User: The target is a cupin type-2 domain-containing protein from Sulfuracidifex.

Target sequence: MEFFKATVDSVQREEVKIGDTKDTFIQWLVTKAQGSESYALRRFTMKPGGVITCHNHKYVETVYLLQGKLEVSVGNQKLQMEKDSYVFINKFVPHELKNIGNEEVVFLCVISYEDDMKIKALDKCPED

Starting binder: SEEELVQATAEAMQAGLFSRKESKAFLEKAIKEGDYSPKTKKQFQGMLDFLNDAIYDNFFKNQ

All structures and binding effects here are computed predictions, not experimental measurements.

What does Met47Ile, in the binder's third helix, do in the first round?

Expert: It is predicted to impair binding. Isoleucine still rests against target Ala33, but binder Ala10 loses contact with target Phe4, and binder Gln43 loses its hydrogen bond to the backbone of target Met1. The branched side chain may shift how the helices sit.

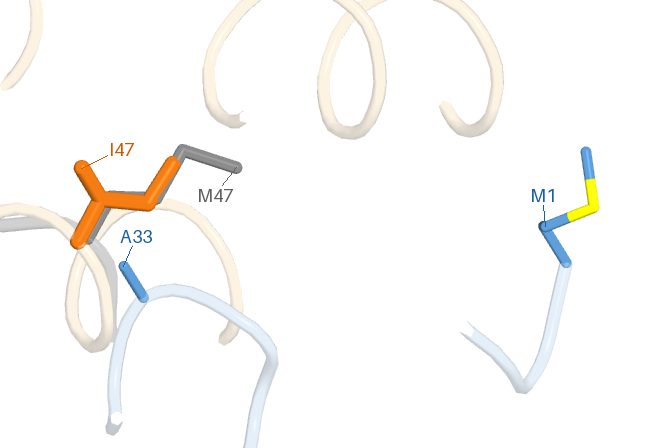
Met47Ile near target Met1 and Ala33, with the old side chain gray, the new one orange and target residues blue. Here and below, any dashes link polar atoms that lie close in one sampled model; the text counts only contacts that most of the models share.

User: What about Gly46Val with Asp53Asn?

Expert: The pair is a large predicted loss, and the model cannot place the binder reliably. Originally, Gly46 grazes target Lys32 and Ala33, while Asp53 forms a salt bridge with Lys32. Crowding, the missing charge or both could be responsible.

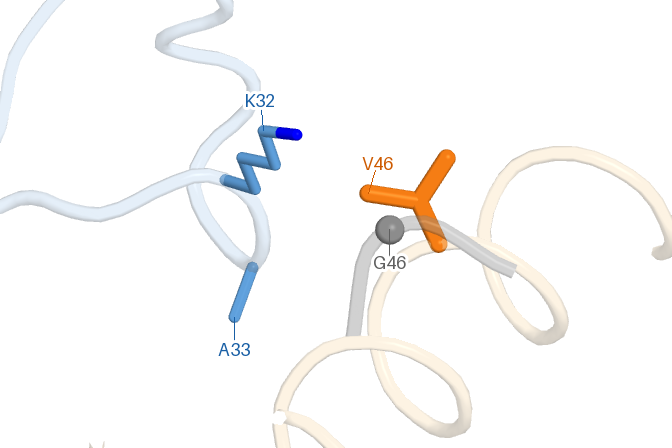
Gly46Val beside target Lys32 and Ala33.

User: And Gly46Asn alone?

Expert: Predicted binding is about the same, so the starting design remains the current lead. Asparagine only brushes target Lys32, Ala33 and Gly35, and binder Gln43 loses its hydrogen bond. A side chain apparently fits here without adding much.

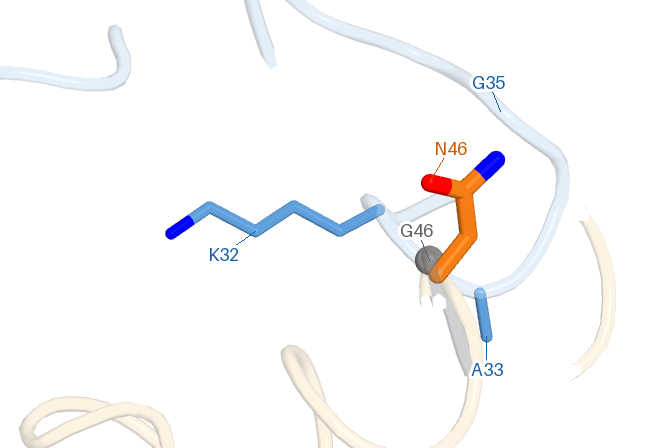
Gly46Asn with target Lys32, Ala33 and Gly35.

User: How does Met47Leu fare?

Expert: The binder is far less likely to bind, by the model. Methionine lies against target Ala33, whereas the leucine variant has no trustworthy pose to inspect. Together with the isoleucine result, this suggests that methionine's flexible, unbranched shape matters beyond its hydrophobicity.

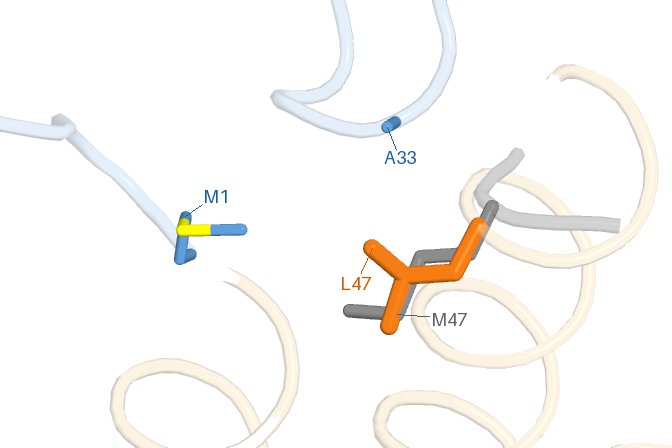
Met47Leu near target Met1 and Ala33.

User: What happens with Lys39Ile and Phe50Thr, both in the third helix?

Expert: They give a predicted loss. Position 39 gives up its faint contact with target Met1 and Glu2. Thr50 keeps Phe50's contacts with target Thr31 and Ala33 and adds hydrogen bonds to them, but no longer reaches Trp28. Losing that aromatic packing is a plausible cause, though neither mutation is tested alone.

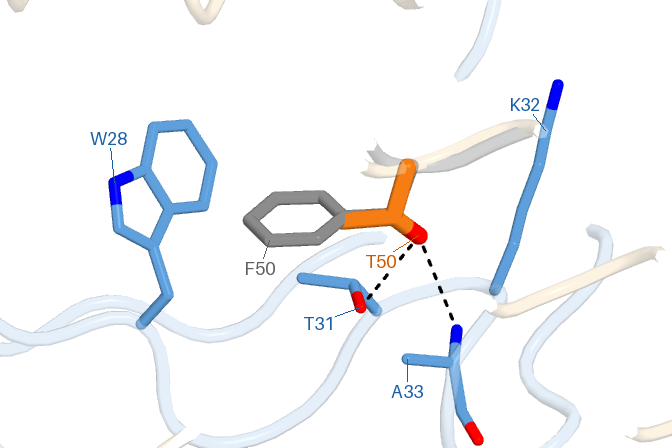
Phe50Thr among target Trp28, Thr31, Lys32 and Ala33.

User: What do Phe59Leu and Phe60Ala do in the fourth helix?

Expert: Together they are predicted to improve binding, and both enter the current lead. Phe59 lies against target Val16, Ile18, Ile26, Trp28 and Phe44. Leu59 keeps Ile18 and Trp28, adds Ile119 and forms a backbone hydrogen bond with target Lys17. Position 60 has only glancing contacts before and after, while binder Tyr56 gains packing on target Glu14. Smaller side chains may let this helix settle closer, but the credit cannot be divided.

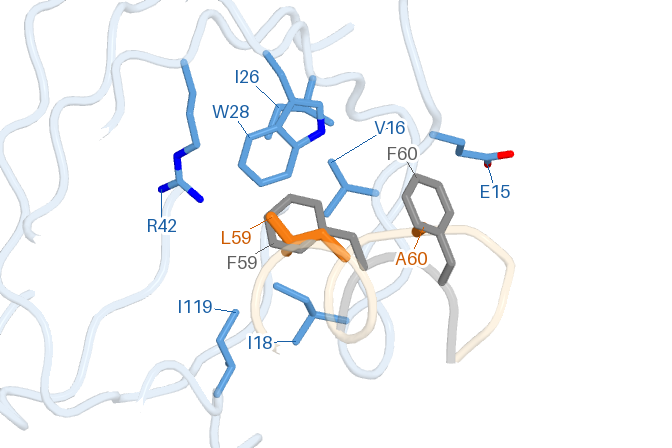
Phe59Leu and Phe60Ala with target Glu15, Val16, Ile18, Ile26, Trp28 and Ile119.

User: What about Met47Glu with Lys61Glu, near the binder's C-terminus?

Expert: This combination is less likely to bind, by the model. Position 47 still meets target Ala33, and position 61 still just skims Lys17, so the contacts offer no clear explanation. A charge against Ala33's methyl group could be costly, but either mutation may contribute.

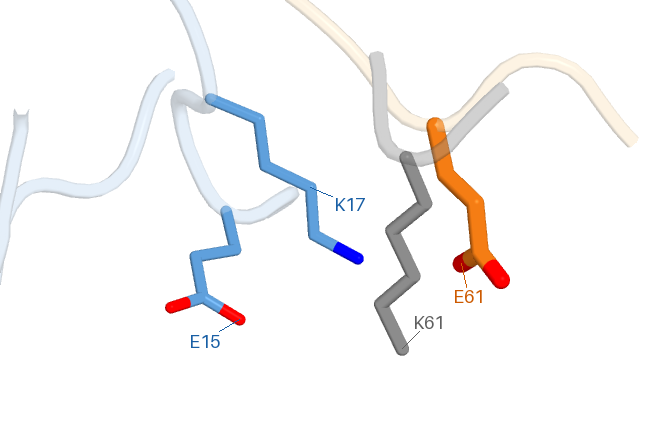
Lys61Glu near target Glu15 and Lys17.

User: How does Gly46Asp compare with the current lead?

Expert: It is predicted to impair binding. Aspartate brushes target Lys32, Ala33 and Gly35 without forming a salt bridge. Since the similarly sized asparagine is tolerated in the starting design, the unpaired charge is a likelier problem than bulk.

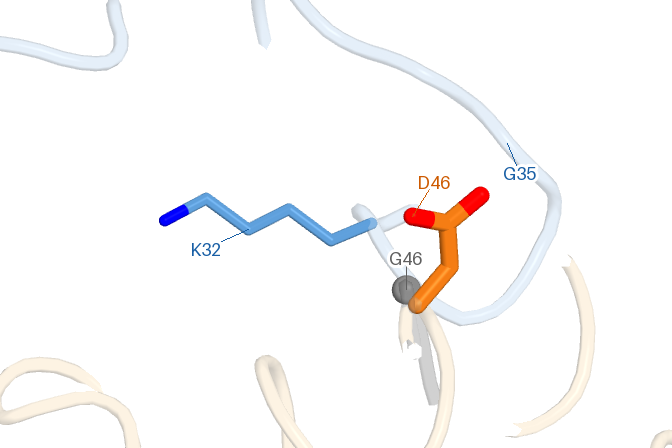
Gly46Asp beside target Lys32 and Gly35.

User: What follows from the binder mutations Gln14Asn and Tyr56Trp?

Expert: A large predicted loss follows, with no dependable pose. In the current lead, Gln14 touches target Phe4 and Val11 and hydrogen bonds to the backbone of Gln12, Trp28 and Leu29. Tyr56 hydrogen bonds to target Glu14 and packs against it and Trp28. Asparagine may be too short, and tryptophan lacks tyrosine's hydroxyl, so either could disrupt the interface.

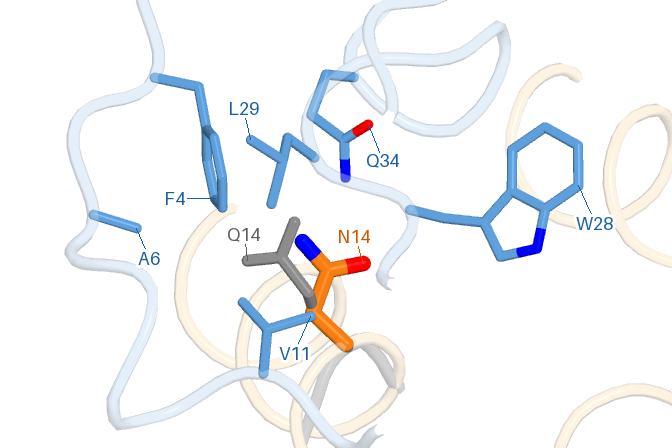
Gln14Asn amid target Phe4, Val11, Trp28 and Leu29.

User: And Asn58Asp, in the fourth helix?

Expert: That is a predicted gain, and it joins the current lead. Aspartate keeps asparagine's packing on target Ile119 and adds a hydrogen bond to its backbone. Binder Ala54 also picks up target Lys118, although Leu59 loses its packing on Ile18. A carboxylate is a good acceptor for a backbone NH, which may explain the benefit.

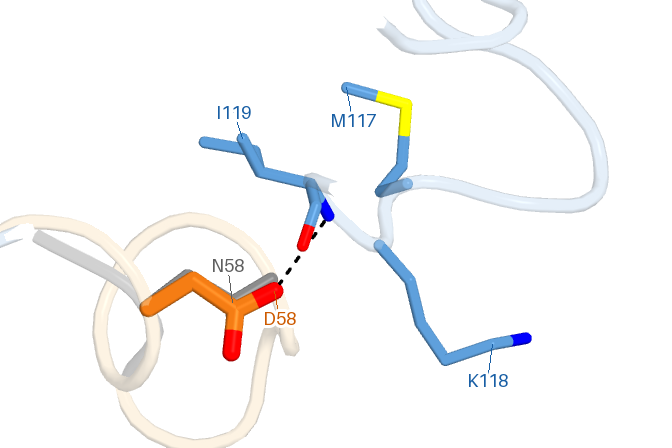
Asn58Asp with target Met117, Lys118 and Ile119.

User: What does Ala10Leu do in the first helix?

Expert: It leaves predicted binding essentially unchanged and is not kept. Alanine touches target Phe4, and leucine also reaches Met1 and Ala33. There seems to be room here, but filling it brings no clear benefit.

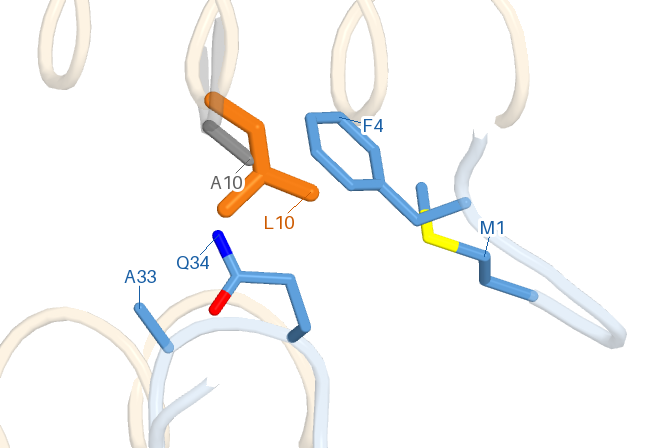
Ala10Leu near target Met1, Phe4 and Ala33.

User: What about Gln7Glu, in the same helix?

Expert: The model finds it about as likely to bind, so Gln7 stays. Both side chains rest on target Met1, suggesting that this contact is indifferent to the added charge.

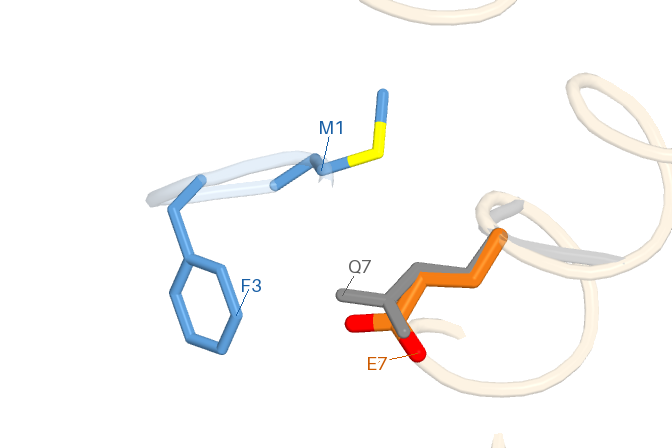
Gln7Glu beside target Met1 and Phe3.

User: And the opposite swap, Glu11Gln?

Expert: There is no appreciable predicted change, and Glu11 remains. Either residue lies against target Phe4, probably through the carbon stem they share.

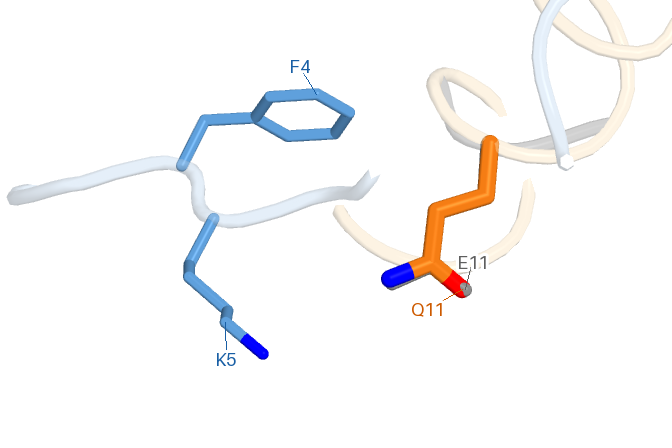
Glu11Gln with target Phe4 and Lys5.

User: How does Gly16Ile, in the loop after the first helix, fare?

Expert: It is predicted to impair binding severely. Glycine only grazes target Gln12, and the isoleucine variant's placement is too uncertain to interpret. The loop may need a backbone conformation that glycine adopts easily, or may lack room for a branched side chain.

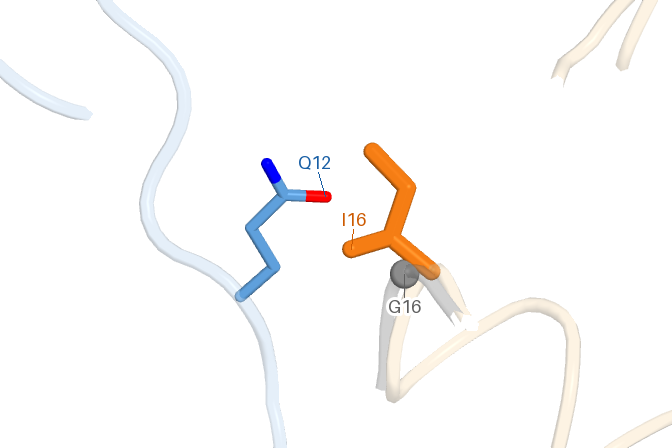
Gly16Ile near target Gln12.

User: What happens with Ala60Leu?

Expert: The binder becomes more likely to bind, by the model, and this is the new current lead. Alanine hardly reaches target Glu15, whereas leucine packs on target Glu14. It probably covers the nonpolar stem of that glutamate, which binder Tyr56 also contacts.

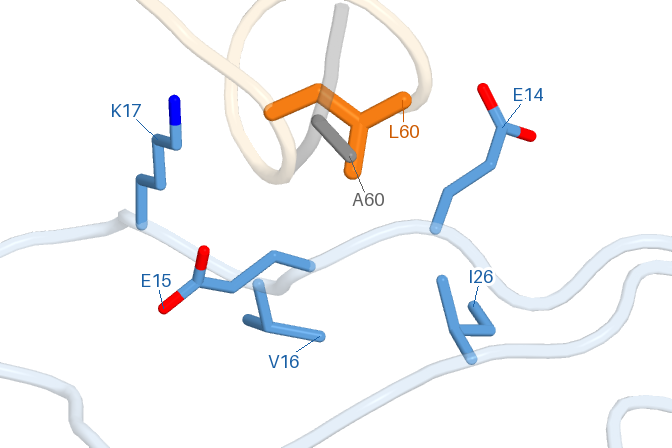
Ala60Leu with target Glu14, Glu15, Val16, Lys17 and Ile26.

User: What about Asp53His, in the loop before the fourth helix?

Expert: The result is a predicted loss. Aspartate forms a salt bridge with target Lys32 and touches Met117. Histidine packs against both and against Tyr113, but the salt bridge is gone. The charge pairing seems worth more than the extra surface.

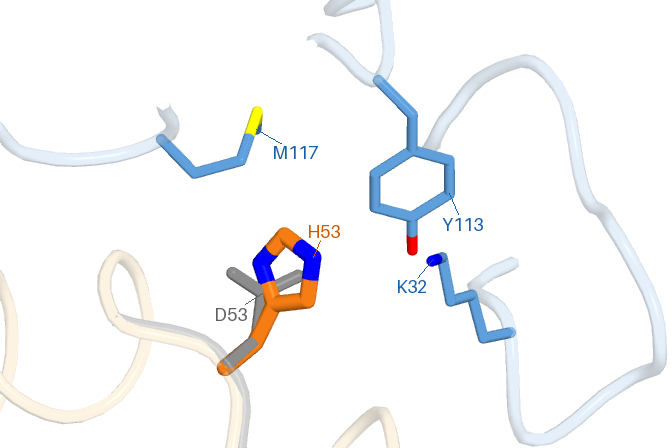
Asp53His among target Lys32, Tyr113 and Met117.

User: And Gln43Ala with Phe50Val?

Expert: That variant is much less likely to bind, by the model. Ala43 loses glutamine's packing and hydrogen bond with target Met1, leaving no stable contact. Val50 touches target Lys32 and Ala33 but loses Trp28 and Thr31. As with threonine, a smaller residue at position 50 misses Trp28, though again a second mutation clouds the cause.

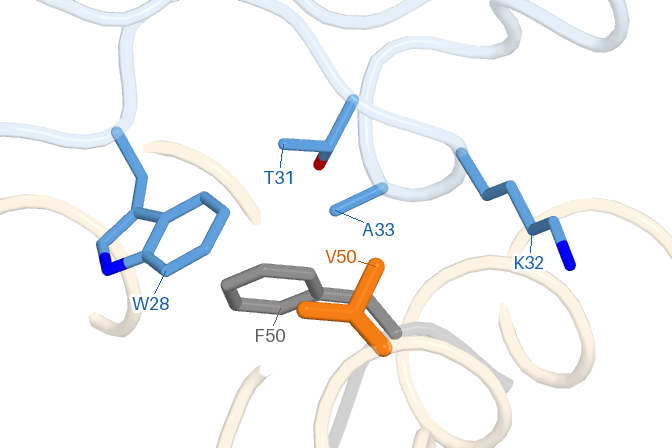
Phe50Val with target Trp28, Thr31, Lys32 and Ala33.

User: What does Gln7Leu do?

Expert: Predicted binding holds about level, so it is not adopted. In the current lead, Gln7 only skims target Met1, Phe3 and Phe4, while leucine packs on Phe4. Given the glutamate result too, this position appears permissive.

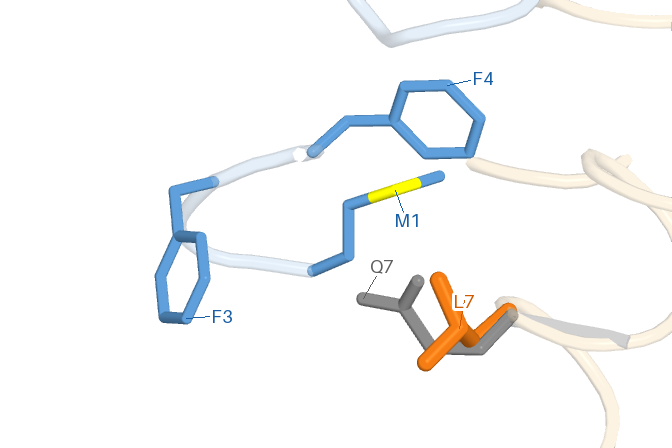
Gln7Leu near target Met1, Phe3 and Phe4.

User: Which design is best overall, and what does this target want from a binder?

Expert: The best carries Asn58Asp, Phe59Leu and Phe60Leu, the last reached by way of alanine. It is a large predicted gain over the start, and its interface is modelled with confidence.

Final binder: SEEELVQATAEAMQAGLFSRKESKAFLEKAIKEGDYSPKTKKQFQGMLDFLNDAIYDDLLKNQ

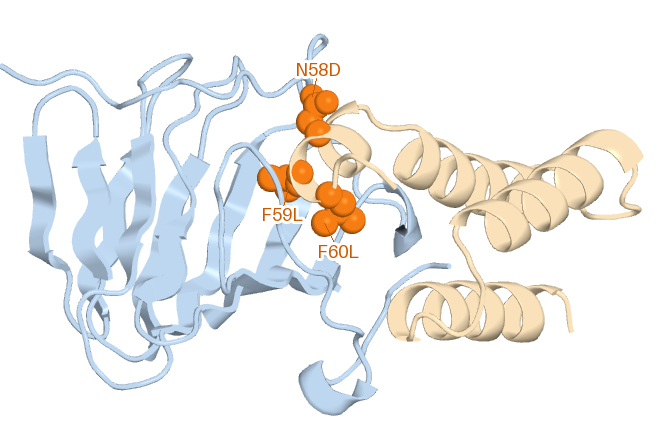
The whole final complex, with the target pale blue, the binder pale orange and side chains that differ from the start as orange spheres.

The predictions favor hydrophobic packing around target Trp28, supplied by binder Phe50, Ile55, Tyr56 and Leu59. The gains all arise in the fourth helix, where the preferred combination is an aspartate at 58 bonding to the backbone of target Ile119, a leucine at 59 whose backbone pairs with target Lys17 and Ile18, and a leucine at 60 against target Glu14.

They also favor a flexible methionine at 47 against target Ala33, a negative charge at 53 for target Lys32, and glycine at 16. Binder Gln14, Gln43 and Tyr56 provide hydrogen bonds and, like Phe50, look worth keeping, although the evidence comes from paired mutations. Positions 7, 10 and 11 tolerate the substitutions tried without a predicted gain.

The predictions argue against branched residues at 16 and 47, aspartate at 46, trading the salt bridge at 53 for more packing and, less certainly, shrinking the aromatic residue at 50.